Nanobody mutations against a Denitrovibrio thioredoxin-like fold protein

The target, a thioredoxin-like fold domain-containing protein from Denitrovibrio (possibly a single domain of it): MLKIEVFYDGTEDNETPLKAEEIREKYGNKVDLYLLDISEETAPAVYGTINPPAVVLDGKQVYKLEGASSLAGIVKNAIF

The starting nanobody: QVQLQESGGGLVQAGDSLRLSCTTSGSISRFFVMGWFRQAPGEEREFGASILITGRTYYADSVKGRFTISRDNAKNTVYLQMNSLKAEDTAVYYCAATRRSVVKSADDFEYWGQGTQVTVSS

Structure prediction before any mutation:
Amino acid sequence: MLKIEVFYDGTEDNETPLKAEEIREKYGNKVDLYLLDISEETAPAVYGTINPPAVVLDGKQVYKLEGASSLAGIVKNAIF
Amino acid sequence: QVQLQESGGGLVQAGDSLRLSCTTSGSISRFFVMGWFRQAPGEEREFGASILITGRTYYADSVKGRFTISRDNAKNTVYLQMNSLKAEDTAVYYCAATRRSVVKSADDFEYWGQGTQVTVSS
């Protein structure tokens, strides 16, 4: 099961969390997604500077999202 | 941090309707799942209803057809419309929310309200 932490700024971005649910629905039990709104919570310092939107895979690989649509490609590549 | 506040509980008669509200100070779009659980004295917390960020809903068999969960993003509120109430619906009702996509039980919910009492007299 791939752990996916999706970081976004909820004051300006409502598309990233909806794309994350689309990913959850597509991959089902293969993914465990967390929504992390940085306007409400502080990102773990171990990830360094998080520039939202971003995703961290399995608590290690940090990727900057180029819009909500790039999430799907990152997840597909990580699963396959 | 995240605070969930229930309201709308009370004492009603069997057959009555009641609407519960759960409000948070931030956007409810930050949660994959929000839902309602209930707990009668001496029993474990029981799943009632849940709503996903997409609006998809799930219900326990015991409430299906009588309860309706809904959300209003503009008001950052999730509702539980409870119709045709029965004595066995008497419980403390808890609003719950999680940012996780994998939800199998109450233990998977990260945030909980304080609960609101619903009492249905016969």
């Amino acid at each position: 099961m791939l752990k996916i932490e999706v970081f976004y700024d909820g004051t300006e971005d409502n598309e990233t969390p909806l794309k994350a649910e689309e990913i959850r629905e597509k991959y089902g039990n293969k993914v465990d997604l967390y929504l992390l709104d940085i306007s409400e919570e502080t990102a773990p310092a171990v990830y360094g500077t998080i520039n939202p939107p971003a995703v961290v895979l399995d608590g290690k690989q940090v990727y900057k999202l180029e819009g909500a649509s790039s999430l799907a490609g990152i997840v597909k590549n990580a699963i396959f | 941090q995240v605070q969930l506040q229930e309201s709308g509980g009370g004492l009603v008669q069997a057959g009555d309707s009641l609407r519960l509200s759960c409000t948070t100070s931030g956007s409810i779009s930050r949660f994959f799942v929000m839902g309602w659980f209930r707990q009668a004295p001496g029993e474990e917390r029981e799943f009632g209803a849940s709503i996903l960020i997409t609006g998809r809903t799930y219900y326990a068999d015991s409430v299906k057809g009588r309860f309706t969960i809904s959300r209003d993003n503009a008001k950052n509120t999730v509702y539980l419309q409870m119709n045709s109430l029965k004595a066995e619906d008497t419980a403390v009702y808890y609003c719950a929310a999680t940012r996780r996509s994998v939800v199998k039980s109450a233990d998977d919910f990260e945030y909980w309200g304080q609960g609101t009492q619903v009492t249905v007299s016969s």

The site spans a target helix from P17 to E25, a loop containing G28 and N29, a strand from D32 to D37, and an acidic loop carrying E40 and E41. Residues are numbered sequentially along each chain, not by an antibody scheme. All structures and outcomes here are computed, with no affinity measurement behind them. The starting nanobody cannot be placed reliably on the target.

1. Problem: What does S101T, in the binder's CDR3, do to the starting design? Solution: Predicted affinity is lower. Threonine keeps the hydroxyl and adds a methyl group, but neither version has a dependable pose, so contacts cannot explain the loss. The starting design is kept.

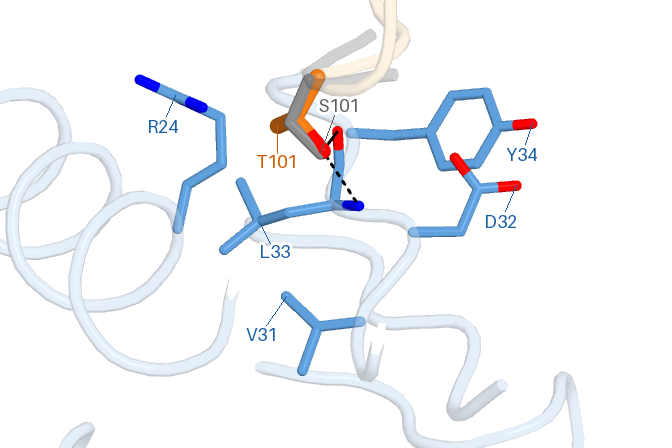
S101T near target R24, L33 and Y34, with the old side chain gray, the new one orange and target residues blue. Dashes in these pictures mark polar contacts in a single prediction; only those that persist from model to model count as bonds in the text.

2. Problem: How does S101I compare with the starting design? Solution: It is predicted to boost binding and becomes the best design so far. A defined complex emerges, with I101 nestled against target A20, I23, R24 and L33. Its backbone hydrogen-bonds to R24 and to the backbone of L33. Isoleucine probably fills a hydrophobic hollow between helix and strand better than the smaller, polar serine or threonine.

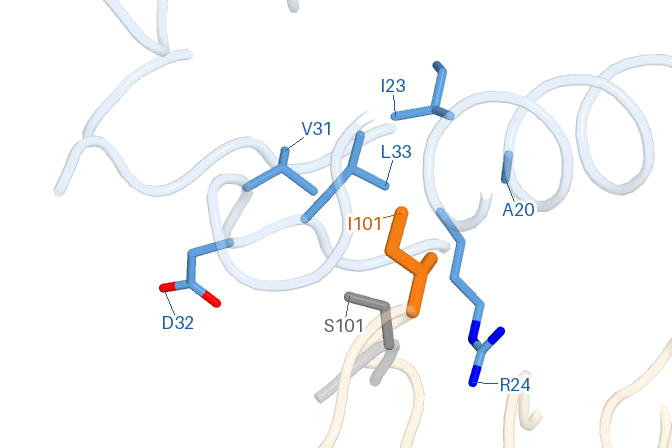
S101I among target A20, I23, R24 and L33.

3. Problem: With I101 in place, what follows from R99K in CDR3? Solution: Predicted binding is sharply reduced. Binder R99 forms a main-chain hydrogen bond with target L35, rests on L36 and makes a salt bridge to E41. Lysine keeps the charge, yet the pose becomes uncertain, suggesting that arginine's reach or broad guanidinium group matters.

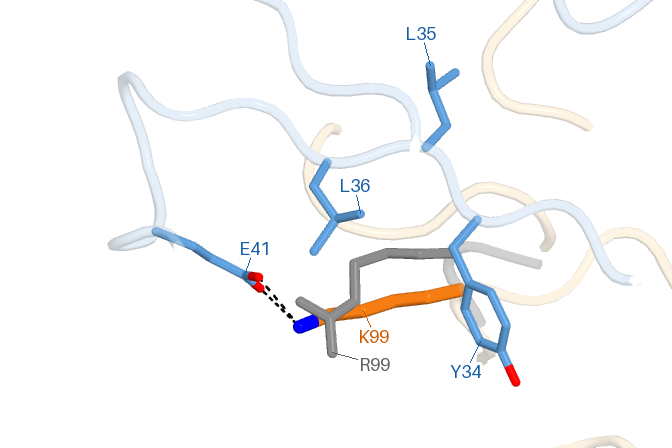
R99K beside target L35, L36 and E41.

4. Problem: How does R99I fare at the same position? Solution: It brings a large predicted loss, and the complex is no longer well defined. Isoleucine could in principle lie against target L36, but it cannot replace the salt bridge to E41. R99 stays.

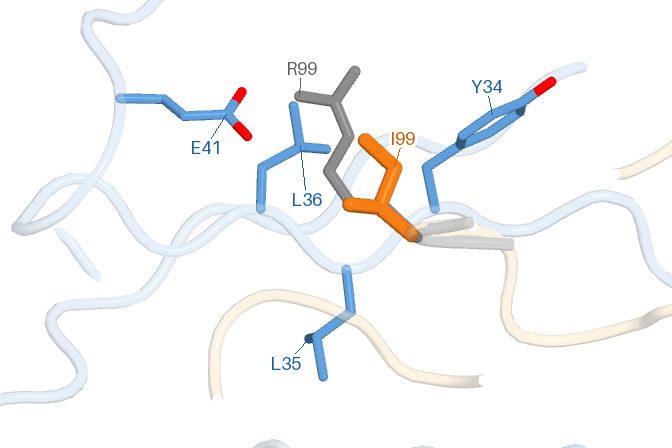
R99I overlaid on the earlier design's pose, near target L35, L36 and E41.

5. Problem: What is the effect of S27E/F32H in CDR1? Solution: Predicted affinity is far lower. Binder S27 touches target E40, while F32 lies against A20, E21, R24 and L35; the variant has no trustworthy placement. Glutamate may repel E40, and histidine may cover the helix less well than phenylalanine, but the two effects cannot be separated.

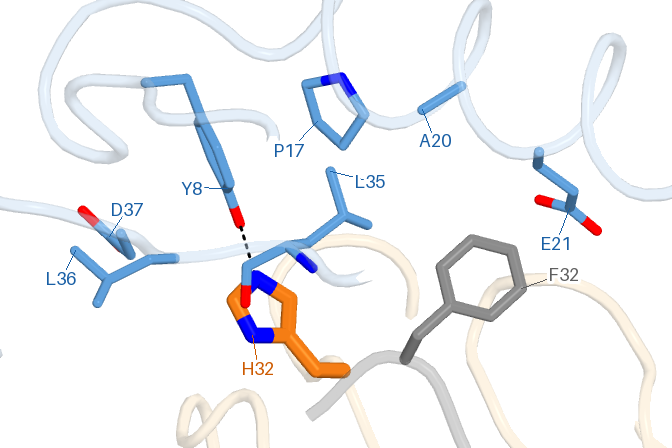
F32H near target A20, E21 and L35.

6. Problem: What happens with I101F in CDR3? Solution: Predicted binding is greatly reduced. The model no longer settles on an arrangement, plausibly because an aromatic ring is too bulky for isoleucine's space among target A20, I23, R24 and L33.

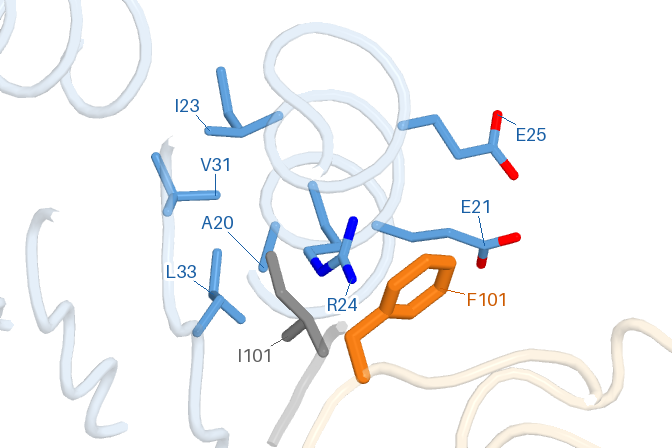
I101F with target A20, I23, R24 and L33.

7. Problem: How does V102A, one residue along, affect the design? Solution: The predicted loss is large. Binder V102 leans on target R24, G28 and N29, where the helix gives way to a loop. With alanine the pose is in doubt, and its lone methyl group is probably too small to cover that surface.

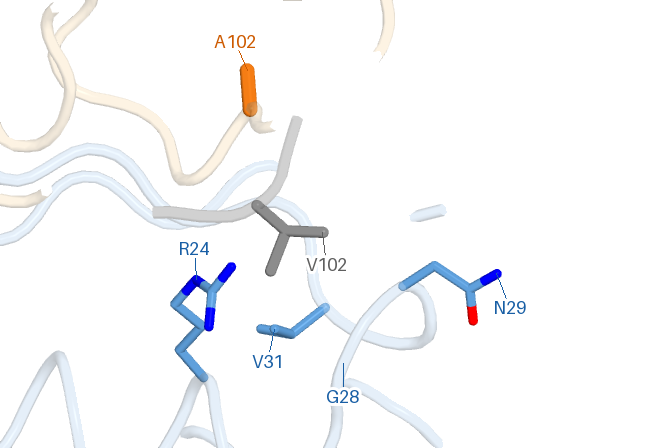
V102A superimposed on the earlier design's pose, by target R24, G28 and N29.

8. Problem: What does I101L, an exchange of isomers, do? Solution: It is predicted to diminish binding severely. Leucine matches isoleucine in size and hydrophobicity, yet yields no reliable complex. Its branch sits one carbon farther out, so the hollow between target I23 and L33 appears to select for shape as well.

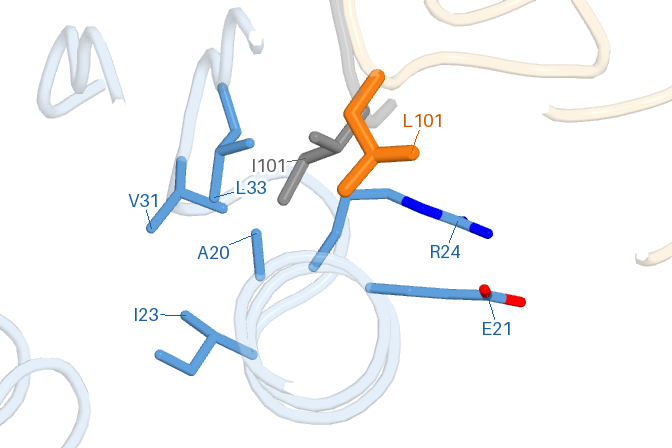
I101L amid target A20, I23, R24 and L33.

9. Problem: How does S29Y in CDR1 fare? Solution: Predicted affinity is lower. Binder S29 only grazes target Y8, and with tyrosine the nanobody's position is unresolved. So slight an original contact does little to explain the result.

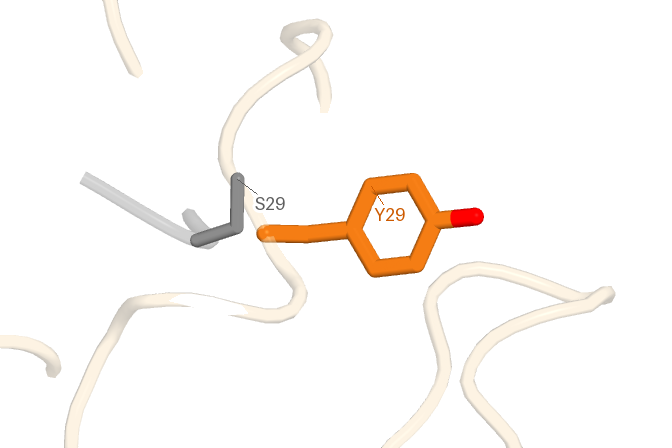
S29Y, with no target residue close enough to be drawn.

10. Problem: What comes of I101E in CDR3? Solution: Predicted binding falls steeply, and no clear pose remains. Putting a carboxylate where isoleucine meets target A20, I23 and L33 would likely strip water from a charge in largely nonpolar surroundings.

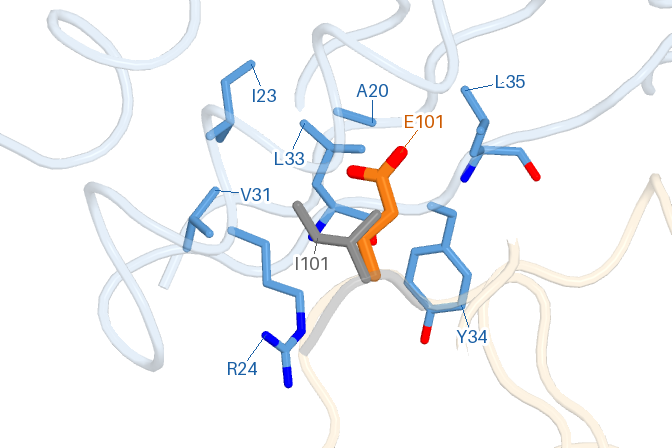
I101E laid onto the earlier design's pose, among target A20, I23, R24 and L33.

11. Problem: What does L52D/T54S do in CDR2? Solution: The pair gives a large predicted loss. Binder L52 rests against target R24, and T54 touches and hydrogen-bonds to E21. The variant cannot be positioned with confidence. Both mutations remove nonpolar surface, but this comparison cannot apportion the loss.

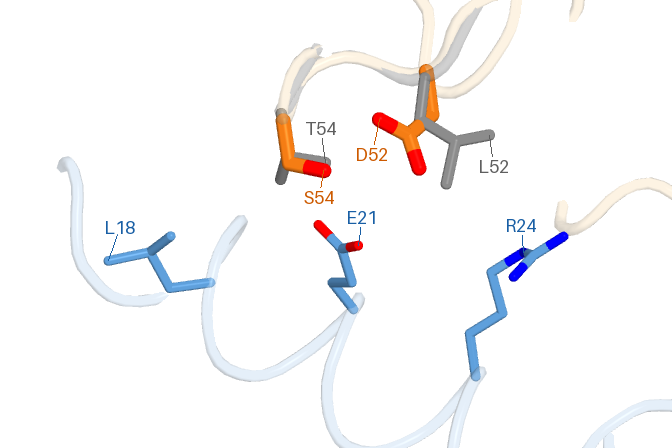
L52D/T54S overlaid on the earlier design's pose, near target L18, E21 and R24.

12. Problem: How does R100H in CDR3 compare with the best design so far? Solution: Predicted affinity is much lower. Binder R100 forms a salt bridge with target D32 and lies along Y34, to which it also hydrogen-bonds. Histidine, shorter and mostly neutral, probably cannot serve both partners, and the modelled complex becomes unreliable.

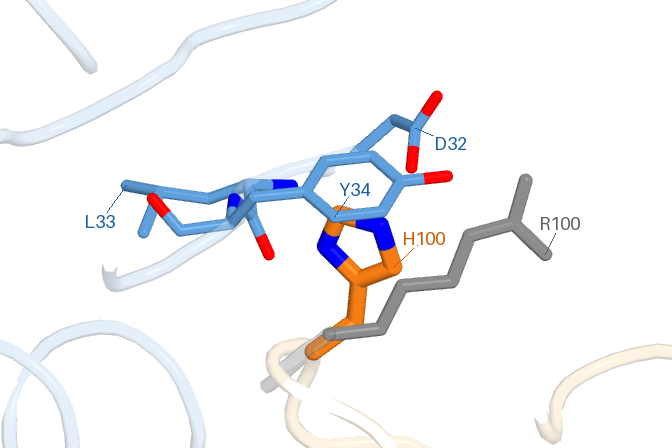
R100H set onto the earlier design's pose, beside target D32, L33 and Y34.

13. Problem: What is the effect of S29R in CDR1? Solution: Predicted binding is greatly improved, making S29R/S101I the best design so far. Where serine brushes target Y8, arginine hydrogen-bonds to the backbone of target G10. Its flexible reach and its charge near an acidic target may offer what serine and tyrosine lack, though that bond alone hardly explains so large a gain.

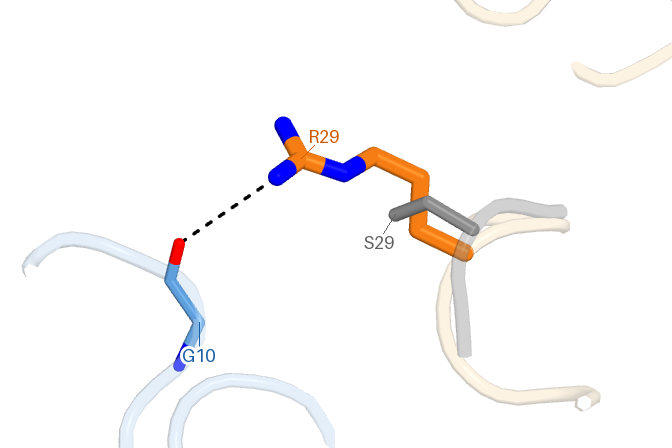
S29R with target G10.

14. Problem: On this new background, what does V103P in CDR3 do? Solution: It causes a large predicted loss. Binder V103 has no persistent contact with the target, so lost contacts do not explain why the pose turns uncertain. Proline restricts the backbone and removes an amide hydrogen, which may distort the loop carrying R99 to V102.

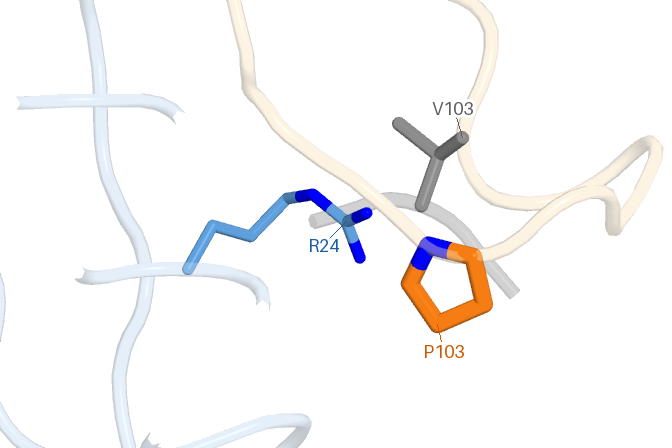
V103P near target R24.

15. Problem: How does L52D fare on its own in CDR2? Solution: Predicted affinity is far lower. Binder L52 now touches both target E21 and R24, whereas aspartate leaves the complex ill defined. Lost packing and repulsion from E21 may outweigh any attraction to R24. L52D could therefore account for variant 11, although T54S remains untested alone.

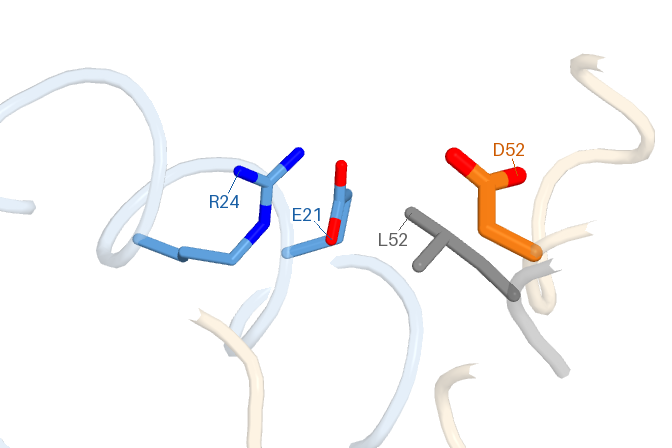
L52D beside target E21 and R24.

16. Problem: What results from R99L/I101F in CDR3? Solution: Predicted binding is strongly reduced, with no dependable placement. Leucine cannot reproduce arginine's salt bridge to target E41, and phenylalanine probably crowds the hollow beside target L33. I101F alone gives a large predicted loss in variant 6, so the share due to R99L is unknown.

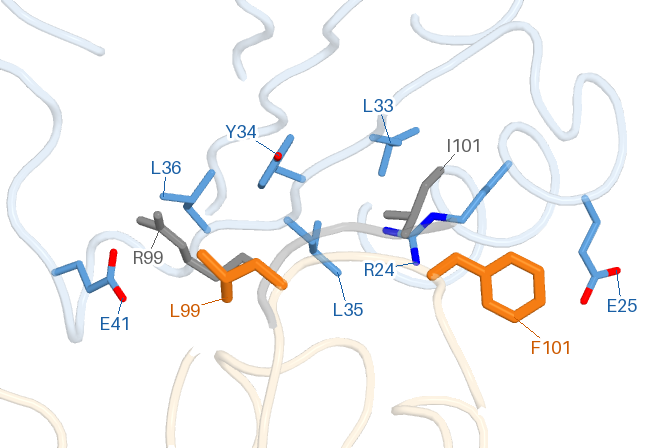
R99L/I101F with target R24, L33, L35, L36 and E41.

17. Problem: What does S27R/T54G, spanning CDR1 and CDR2, do? Solution: It yields a predicted gain and is kept. Binder S27 simply touches target E40, while R27 adds a salt bridge and a hydrogen bond from its backbone. Binder T54 contacts target L18 and hydrogen-bonds to E21; G54 gives up the packing but bonds to E21 through its backbone. Elsewhere, binder F32 regains contact with target R24, and binder I53 meets E21. Binder R29 loses its bond to G10, and target E21 loses its contact with L52 and its salt bridge with R56. The new charge pair may help, as may a more flexible CDR2, but neither mutation can be credited alone.

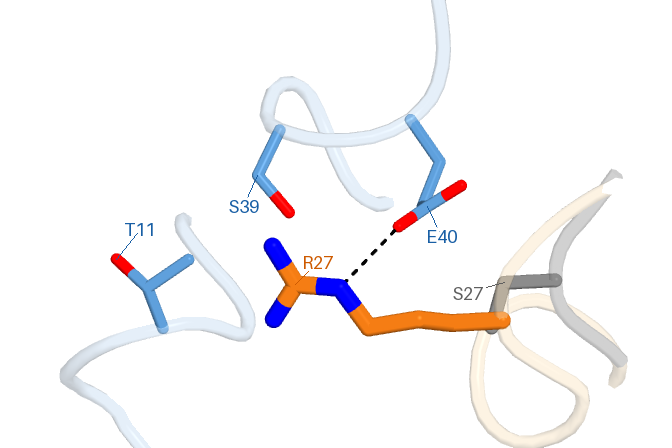
S27R near target T11, S39 and E40.

The best design overall carries S27R/S29R/T54G/S101I, with a confidently modelled interface and far higher predicted affinity than the start: QVQLQESGGGLVQAGDSLRLSCTTSGRIRRFFVMGWFRQAPGEEREFGASILIGGRTYYADSVKGRFTISRDNAKNTVYLQMNSLKAEDTAVYYCAATRRIVVKSADDFEYWGQGTQVTVSS

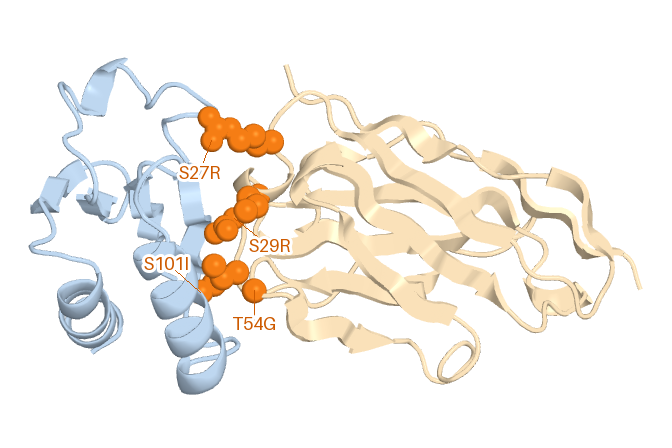
The whole final complex, with the target pale blue, the binder pale orange and side chains that differ from the start as orange spheres.

The predictions favor a CDR3 that runs along the target's strand, making backbone hydrogen bonds to L33 and L35. Binder position 101 does best with isoleucine, apparently for both shape and hydrophobicity. Around it, arginines at 99 and 100 pair with target E41 and D32, and valine at 102 covers target G28 and N29.

Around this core, the models favor positive charge facing acidic residues: binder R27 meets target E40, R30 meets E41, and R56 meets E25. Arginine is also preferred at binder position 29, though its contact does not persist. Hydrophobic F32 and L52 on the binder cover the target helix, and glycine at 54 is accepted alongside R27.

By the same predictions, a binder should avoid polar, aromatic or differently branched side chains at 101, shorter ones at 99, 100 and 102, proline at 103, aspartate at 52, tyrosine at 29 and the S27E/F32H pair. Even conservative exchanges such as R99K and I101L carry a large predicted cost.